Target, ferrous iron transport protein A from unclassified Candidatus Altiarchaeales: MRQRGSHRRGSGGGSLPLTMVEKGRKVRITSILCGQGLRHRLGDISLYEGAVVEVIRNDATGPVILKVLDSRVVVGRGQANKIMVNPI

Starting nanobody, numbered sequentially along the chain: QVQLVETGGGLVQPGGSLRLSCTASGFTLEIYWTTWYRQAPGKQRELVAVIFPGTGSTNYTDSVRGRFTISRDNTKNMVYLQMNSLKPEDTAVYYCNVGSNTSWGQGTQVTVSS

Folding the sequences together gives this model.
């Protein structure tokens, strides 16, 4: 009996990649669609499932800037595209 | 129980237009961001467009930007997706959803045949 890989990718139905969220919105991270290495590095800067963040800057190019508590966190767009969020 | 109903799909020639409609029972769409997704056979569901609560600002995936327009009519509690300049690669089942809702409607089929 092997029960490996019961994999359900995805977040709730209406969630968005962080890169789609306009600045000024507070959102909750619902999933991070990446391998363990990137997930670990994001967790080191307080970006994990359940975390509440505010989008401070999100231009069409360049990194996404978030506020987590009182700190600013810079996330590259490629990484931000893998961070799924819901509204609060 | 939240239910989403998508309508307005159909068969259209390349370059044509369609307007999809999204209605919801049990809540008001204006309070939540509303998204359109699409899923082609054998592919994962992908985001198309979003409209945000309050301001009604919008965002789009690059493949549809400039061709599709998402809008909301608060008096009818409806969200629309106006699709212009349709291409064969737009062929898919289109779904709408809201916020953190985990249930999907049946979707509406859009077929763009060359």
């Amino acid at each position: 009996m092997r029960q490996r890989g019961s994999h359900r990718r995805g977040s709730g139905g209406g969630s968005l990649p962080l890169t789609m969220v306009e600045k000024g919105r507070k959102v909750r991270i619902t999933s991070i669609l990446c391998g363990q290495g990137l997930r670990h590095r994001l967790g080191d800067i307080s970006l994990y499932e359940g975390a509440v963040v505010e989008v401070i800057r999100n231009d069409a190019t360049g990194p996404v800037i978030l506020k987590v508590l009182d700190s600013r966190v810079v996330v590259g767009r490629g990484q931000a595209n893998k961070i799924m969020v819901n509204p609060i | 129980q939240v239910q989403l109903v998508e309508t307005g799909g159909g068969l259209v020639q390349p370059g044509g237009s369609l307007r999809l409609s999204c209605t919801a029972s049990g809540f008001t769409l204006e309070i939540y961001w509303t998204t359109w997704y699409r899923q082609a056979p054998g592919k994962q569901r992908e985001l198309v467009a979003v409209i945000f609560p309050g301001t009604g600002s919008t965002n789009y995936t690059d493949s549809v930007r400039g061709r599709f327009t998402i809008s909301r009519d608060n008096t009818k509690n409806m969200v629309y997706l106006q699709m212009n300049s349709l291409k064969p690669e737009d062929t898919a089942v289109y779904y709408c959803n809201v916020g953190s809702n985990t249930s999907w409607g049946q979707g509406t089929q859009v077929t763009v045949s060359s």

All structures and outcomes here are computed predictions, and none has been tested experimentally.

## Variant 1: Trp33 and Phe52

Mutating the binder's tryptophan 33 to asparagine (CDR1) and phenylalanine 52 to methionine (CDR2) was predicted to be strongly deleterious. Trp33 had covered target Leu16, Val21, Val27 and Val85 through Pro87, and hydrogen-bonded to the Gly14 backbone. Phe52 had rested against target Leu16, Val21, Glu22 and Arg25. The variant could not be placed reliably, perhaps because this largely hydrophobic surface lost its aromatic cover. The starting design was retained.

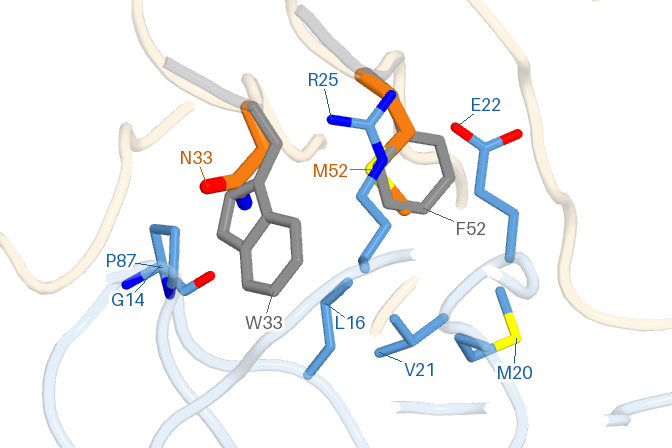
Tryptophan 33 to asparagine and phenylalanine 52 to methionine on the earlier pose, with old side chains gray, new ones orange, and target residues including Leu16, Val21 and Pro87 blue. Each close-up shows one of several predicted models, with close polar atoms joined by dashes; the discussion ignores those that don't recur across predictions.

## Variant 2: Gly99

Glycine 99 to valine, in CDR3, ranked better than the start and was carried forward. Glycine's backbone hydrogen bond with target Gly14 gave way to valine contacts with target Leu16, Asn86 and Pro87. Binder Trp33 gained target Arg25 but lost Val85, Asn86 and its bond to Gly14. The added nonpolar packing probably outweighed those losses.

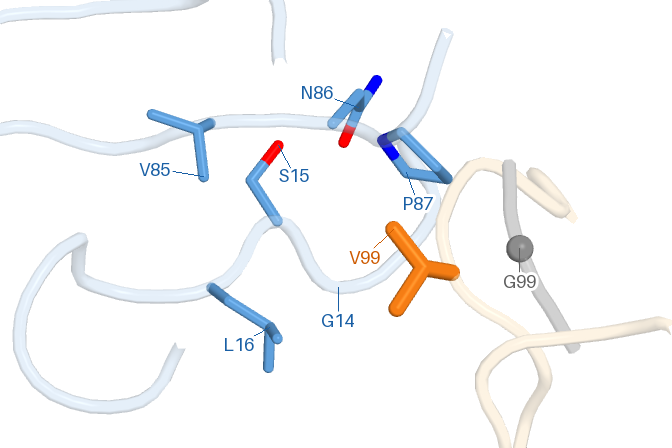
Glycine 99 to valine near target Gly14, Leu16, Asn86 and Pro87.

## Variant 3: Ser57 and Asn59

Serine 57 to lysine with asparagine 59 to glutamate, both in CDR2, scored far below variant 2. The new residues still touched target Glu22 and Met20, respectively, but lost their hydrogen bonds, while binder Thr55 gained one to Glu22. Lysine formed no salt bridge, and a charged glutamate cannot donate to a backbone carbonyl as asparagine can. Either substitution could explain the drop.

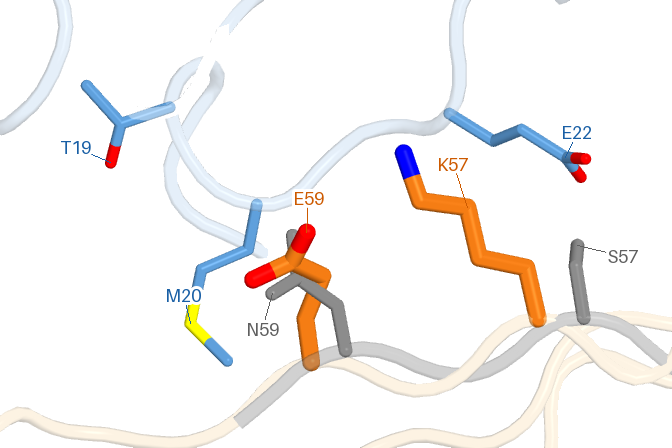
Serine 57 to lysine and asparagine 59 to glutamate beside target Thr19, Met20 and Glu22.

## Variant 4: Thr35 and Phe52

With threonine 35 to arginine in CDR1 and phenylalanine 52 to asparagine, the nanobody was predicted to bind far worse than variant 2. Thr35 had only grazed target Leu16, while Phe52 had lain against target Val21 and Glu22. No dependable pose emerged. A bulky charge beside leucine and the missing aromatic ring were both plausible causes.

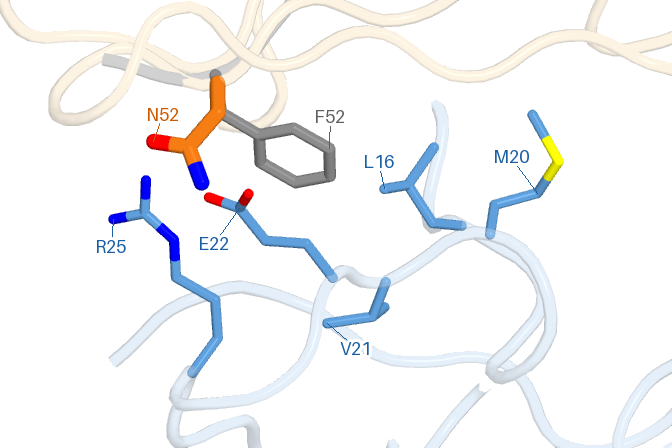
Phenylalanine 52 to asparagine on the earlier pose, near target Leu16, Val21 and Glu22.

## Variant 5: Ser57 and Ser100

Serine 57 to asparagine with serine 100 to glycine, in CDR3, was computed to be favorable, replacing variant 2 as the best design so far. Asn57 preserved the hydrogen bond to target Glu22, and position 100 remained in light contact. Binder Thr55 gained a hydrogen bond to Glu22, while Val99 lost target Leu16. The added bond or glycine's flexibility may have helped, but neither mutation was tested alone.

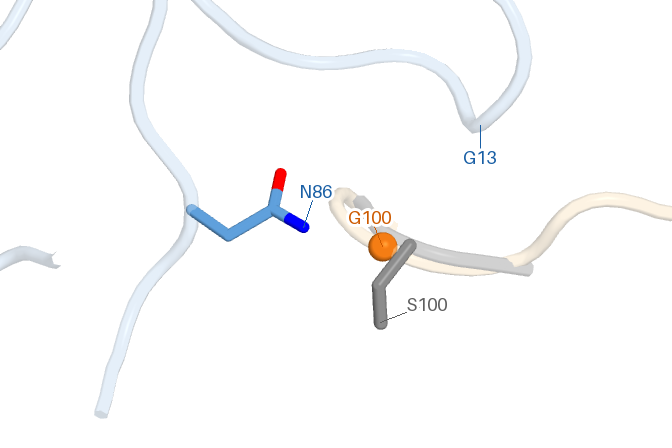
Serine 100 to glycine with target Gly13 and Asn86.

## Variant 6: Pro53 and Thr55

Proline 53 to threonine and threonine 55 to lysine, both in CDR2, ranked far worse than variant 5. Pro53 had leaned on target Arg25 and bonded to it through its own backbone, and Thr55 had hydrogen-bonded to target Glu22. The new pose was uncertain. Removing proline may have loosened the loop, or Arg25 may have repelled the lysine.

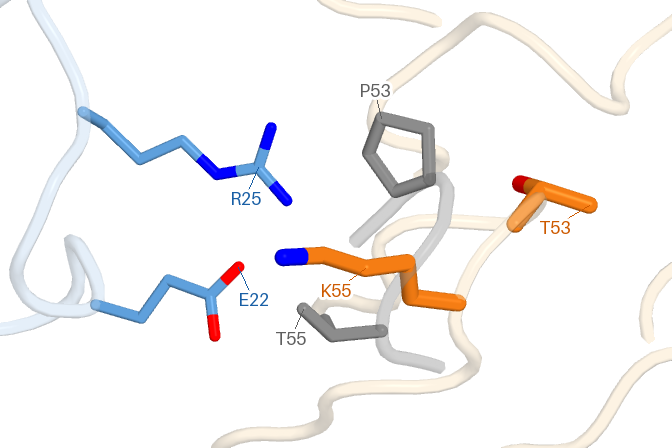
Proline 53 to threonine and threonine 55 to lysine on the earlier pose, beside target Glu22 and Arg25.

## Variant 7: Asn59 and Gly100

Asparagine 59 to tyrosine with glycine 100 to serine was computed to be highly unfavorable relative to variant 5. Asn59 had hydrogen-bonded to the target's Met20 backbone, whereas Gly100 made only glancing contacts. The variant had no reliable placement. Since earlier designs had accommodated Ser100, replacing the compact amide with a large ring was the likelier cause.

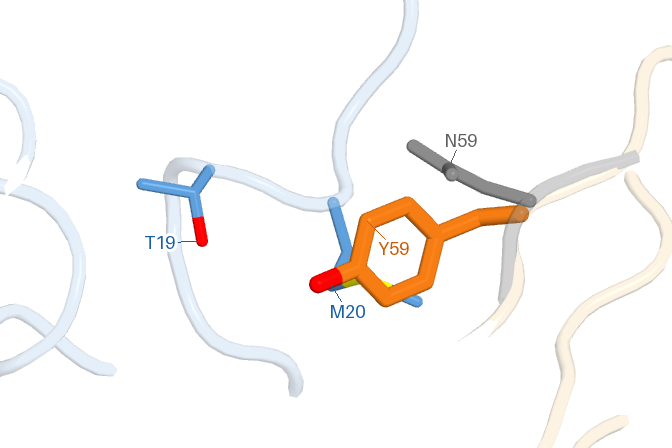
Asparagine 59 to tyrosine on the earlier pose, near target Thr19 and Met20.

## Variant 8: Thr55 and Asn101

Combining threonine 55 to tyrosine with asparagine 101 to proline, in CDR3, scored far below variant 5. Thr55's hydrogen bond to target Glu22 disappeared, as did Asn101's faint contact with target Gly13 and Gly14. Neither replacement engaged the target consistently. The binder shifted, with Thr102 forming a backbone bond to target Gly13. Tyrosine may have been too large, or proline too restrictive.

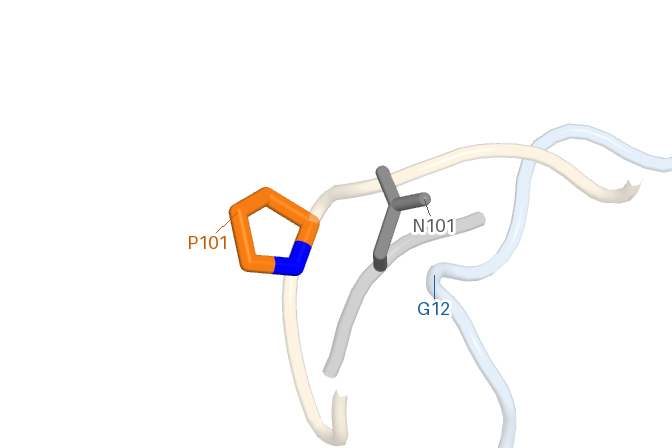
Asparagine 101 to proline near target Gly12, with the old binder laid onto the new pose.

## Variant 9: Phe52 and Val99

Phenylalanine 52 to valine with valine 99 to phenylalanine was predicted to bind much worse than variant 5. Phe52 had contacted target Leu16, Val21 and Glu22, and Val99 had met target Asn86 and Pro87. The swap left the pose unresolved despite preserving overall composition, suggesting that side-chain size and shape mattered at one or both sites.

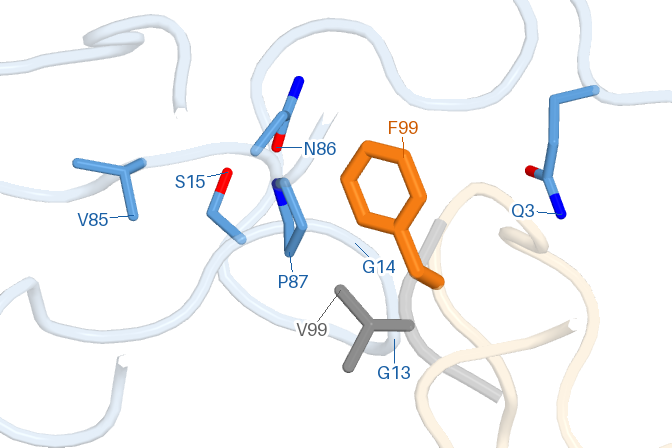
Valine 99 to phenylalanine with target Ser15, Asn86 and Pro87.

## Variant 10: Ile31 and Asn57

Isoleucine 31 to asparagine in CDR1, together with asparagine 57 to tyrosine, scored above variant 5 and became the best design so far. Position 31 made no lasting target contact before or after. Tyr57 lay against target Glu22 in place of the hydrogen bond. Binder Phe52 exchanged target Leu16 for Arg25, while Val99 regained Leu16. The ring may have suited the nonpolar stem of Glu22, although an indirect benefit from Asn31 remained possible.

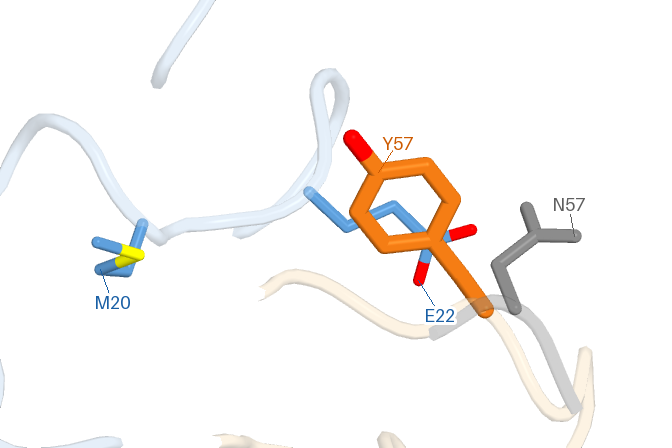
Asparagine 57 to tyrosine beside target Met20 and Glu22.

## Variant 11: Thr55 and Gly100

Threonine 55 to arginine with glycine 100 to tyrosine ranked far worse than variant 10. Arg55 formed a salt bridge with target Glu22, replacing threonine's hydrogen bonds to Glu22 and Arg25. Position 100 traded its backbone bond with target Gly13 for packing and a hydrogen bond at target Pro87. The pose moved, and binder Trp33 and Pro53 lost their packing against Arg25. The new bonds apparently could not compensate.

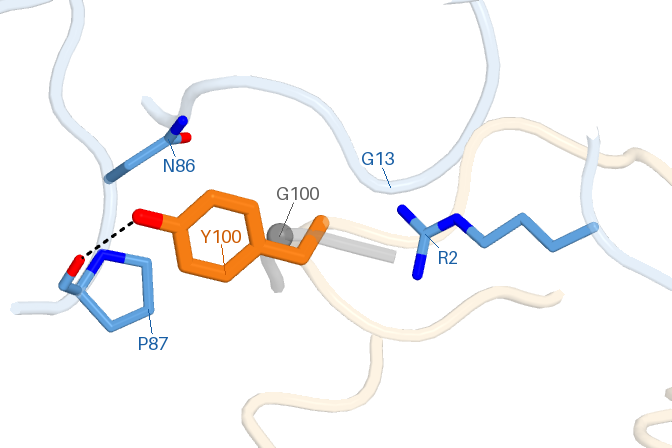
Glycine 100 to tyrosine near target Gly13, Asn86 and Pro87.

## Variant 12: Gly100 and Asn101

Glycine 100 to isoleucine with asparagine 101 to phenylalanine was predicted to be neutral, so variant 10 stayed. Ile100 gave up the backbone bond with target Gly13 to rest on Pro87, while position 101 still only brushed the target. In the shifted pose, binder Trp33 exchanged target Arg25 for Val85 and Asn86, and Phe52 reached target Met20. Gains and losses seemed to balance.

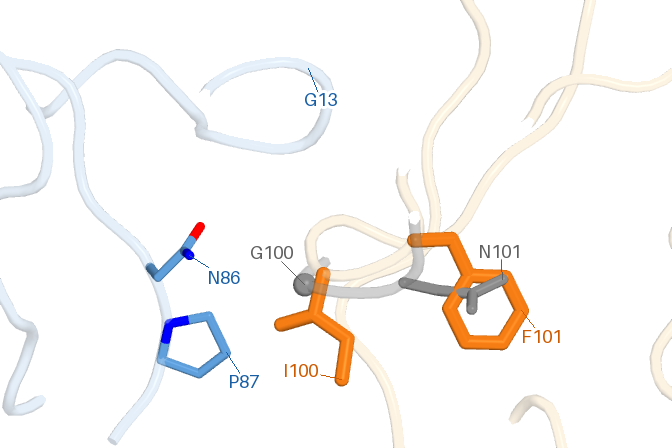
Glycine 100 to isoleucine and asparagine 101 to phenylalanine with target Gly13, Asn86 and Pro87.

## Variant 13: Glu30

Glutamate 30 to serine, in CDR1, ranked about level with variant 10 and was not kept. Neither residue made persistent contact with the target, which probably explained the indifference. Elsewhere, binder Gly100 gained a backbone bond with target Gly14, while framework Trp104 lost contact with it.

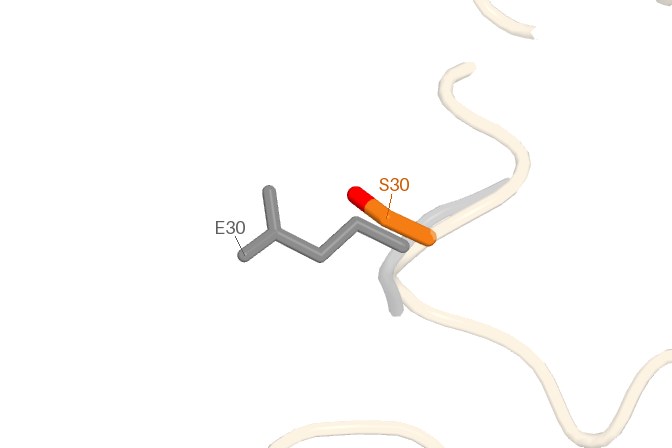
Glutamate 30 to serine, with no target residue near enough to draw.

## Variant 14: Pro53 and Asn59

Proline 53 to glycine with asparagine 59 to aspartate was predicted to be strongly deleterious against variant 10. The original residues had hydrogen-bonded to target Arg25 and the Met20 backbone, respectively, and the variant gave no trustworthy pose. Glycine may have made CDR2 too flexible, while aspartate matches asparagine's size but lacks its side-chain donor.

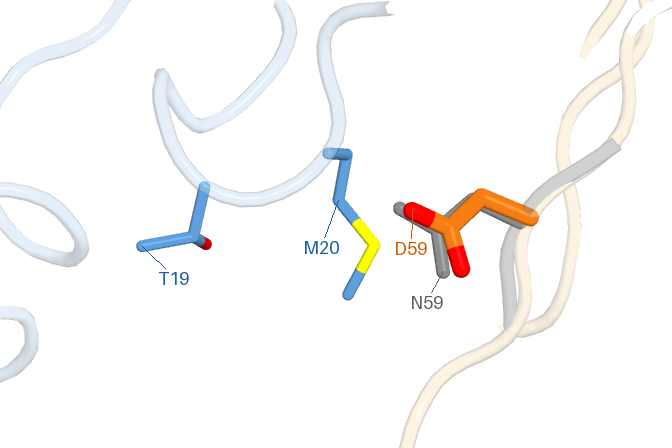
Asparagine 59 to aspartate on the earlier pose, beside target Thr19 and Met20.

## Variant 15: Tyr57 and Val99

Tyrosine 57 to leucine with valine 99 to proline scored far below variant 10. Leu57 maintained contact with target Glu22. Pro99 kept target Pro87 and gained Gly14, but lost valine's contacts with Ser15, Leu16 and Asn86. That reduced coverage or proline's backbone constraint may have been costly, though leucine could also have been a poor substitute for the ring.

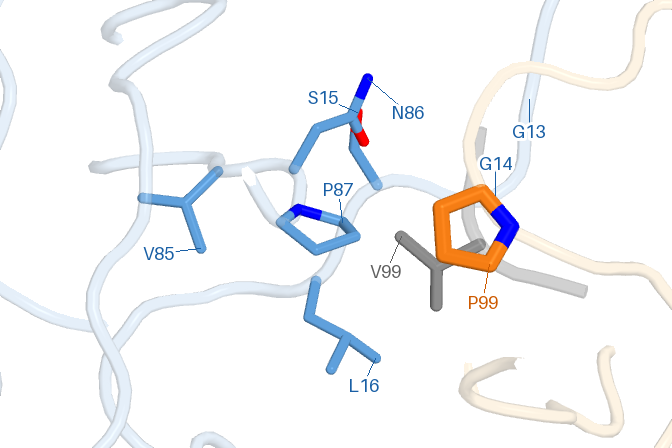
Valine 99 to proline with target Gly14, Ser15, Leu16, Asn86 and Pro87.

## Variant 16: Phe52 and Thr102

Phenylalanine 52 to leucine with threonine 102 to arginine, in CDR3, was computed to be very unfavorable compared with variant 10. Leu52 retained target Arg25 but lost Val21 and Glu22, and binder Pro53 lost its packing against Arg25. Position 102 only skimmed target Gly13 either way. The contacts pointed to the missing ring, without excluding an effect of the added charge.

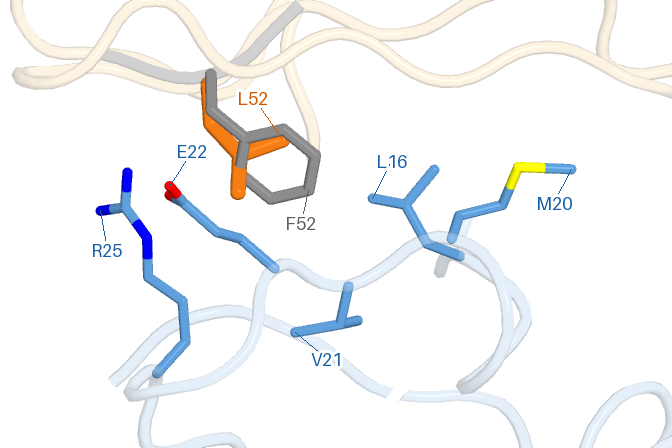
Phenylalanine 52 to leucine near target Val21, Glu22 and Arg25.

## Variant 17: Tyr57 and Asn59

With tyrosine 57 to phenylalanine and asparagine 59 to aspartate, the nanobody was predicted to bind far worse than variant 10. The pose was too uncertain to follow the former contacts with target Glu22 and Met20. Aspartate had also appeared in variant 14, casting suspicion on the loss of Asn59's donor, although tyrosine's hydroxyl may have mattered too.

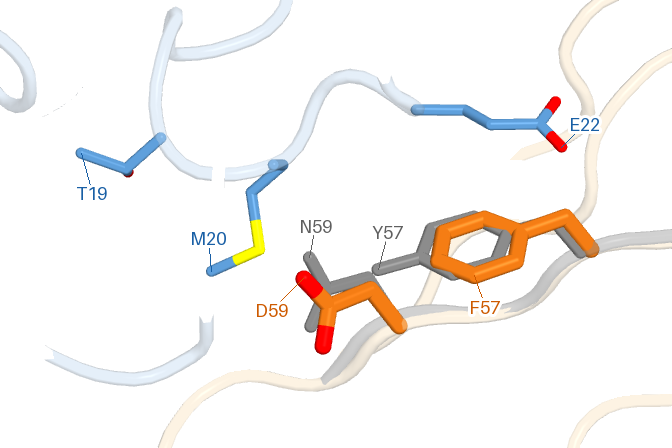
Tyrosine 57 to phenylalanine and asparagine 59 to aspartate on the earlier pose, near target Thr19, Met20 and Glu22.

## Variant 18: Trp33

Tryptophan 33 to isoleucine alone ranked far worse than variant 10. Tryptophan had spanned target Leu16, Val21, Arg25, Val27 and Pro87, whereas isoleucine reached only Pro87. The binder shifted, and its Pro53 and Val99 lost packing against target Arg25 and against Asn86 and Pro87, respectively. Hydrophobicity apparently was insufficient without the breadth of the indole ring.

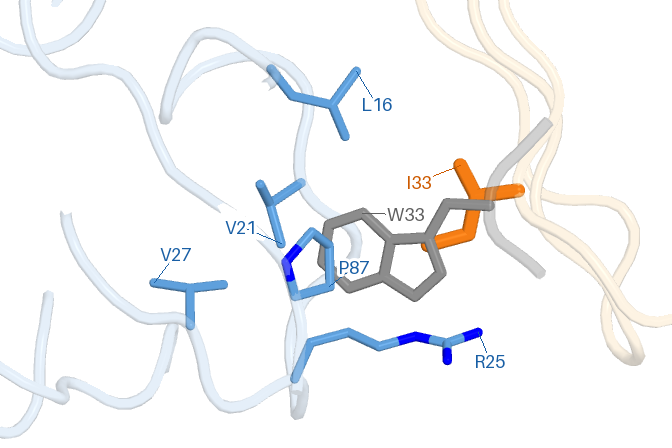
Tryptophan 33 to isoleucine with target Leu16, Val21, Arg25, Val27 and Pro87.

## The resulting design

Variant 10 was the best overall and was predicted to bind far better than the start. It carried isoleucine 31 to asparagine, serine 57 to tyrosine, glycine 99 to valine and serine 100 to glycine, and its interface was modelled with confidence.

Final sequence: QVQLVETGGGLVQPGGSLRLSCTASGFTLENYWTTWYRQAPGKQRELVAVIFPGTGYTNYTDSVRGRFTISRDNTKNMVYLQMNSLKPEDTAVYYCNVVGNTSWGQGTQVTVSS

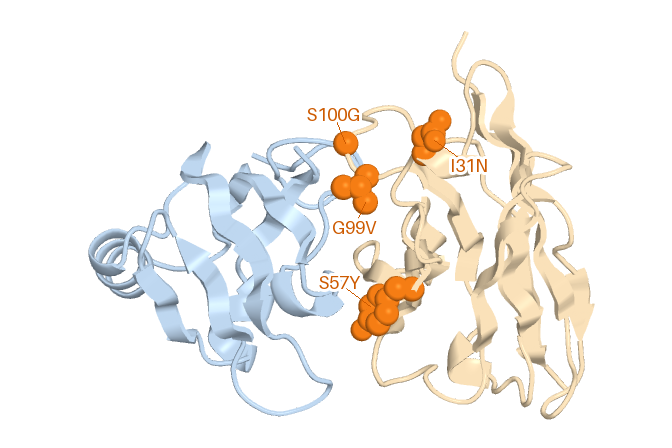
The final complex, with the target pale blue, the binder pale orange and side chains that differ from the start as orange spheres.

## What the target wants

The predictions favored broad aromatic coverage of the target's hydrophobic patch around Leu16, Val21, Val27 and Pro87. Binder Trp33 had direct support from a single mutation, as did a compact, branched Val99 over glycine. Every replacement of Phe52 ranked far worse, though always alongside another mutation.

Around that core, the preferred binder kept a rigid Pro53 against target Arg25, a small hydroxyl-bearing Thr55 bonded to Glu22 and Arg25, Tyr57 against Glu22, and the neutral amide of Asn59 at the Met20 backbone. Binder Tyr37, Leu47, Val50 and Trp104 also contacted the target but were never varied. Positions 30, 31, 100 and 101 tolerated some change.

The predictions argued against shrinking the aromatics at 33 and 52 or replacing Asn59. With the caution due to paired mutations, they also disfavored removing Pro53, placing large residues at 35 or 55, and introducing phenylalanine at 99 or proline at 99 or 101. No variant that added positive charge near target Glu22 ranked better, even when a salt bridge formed.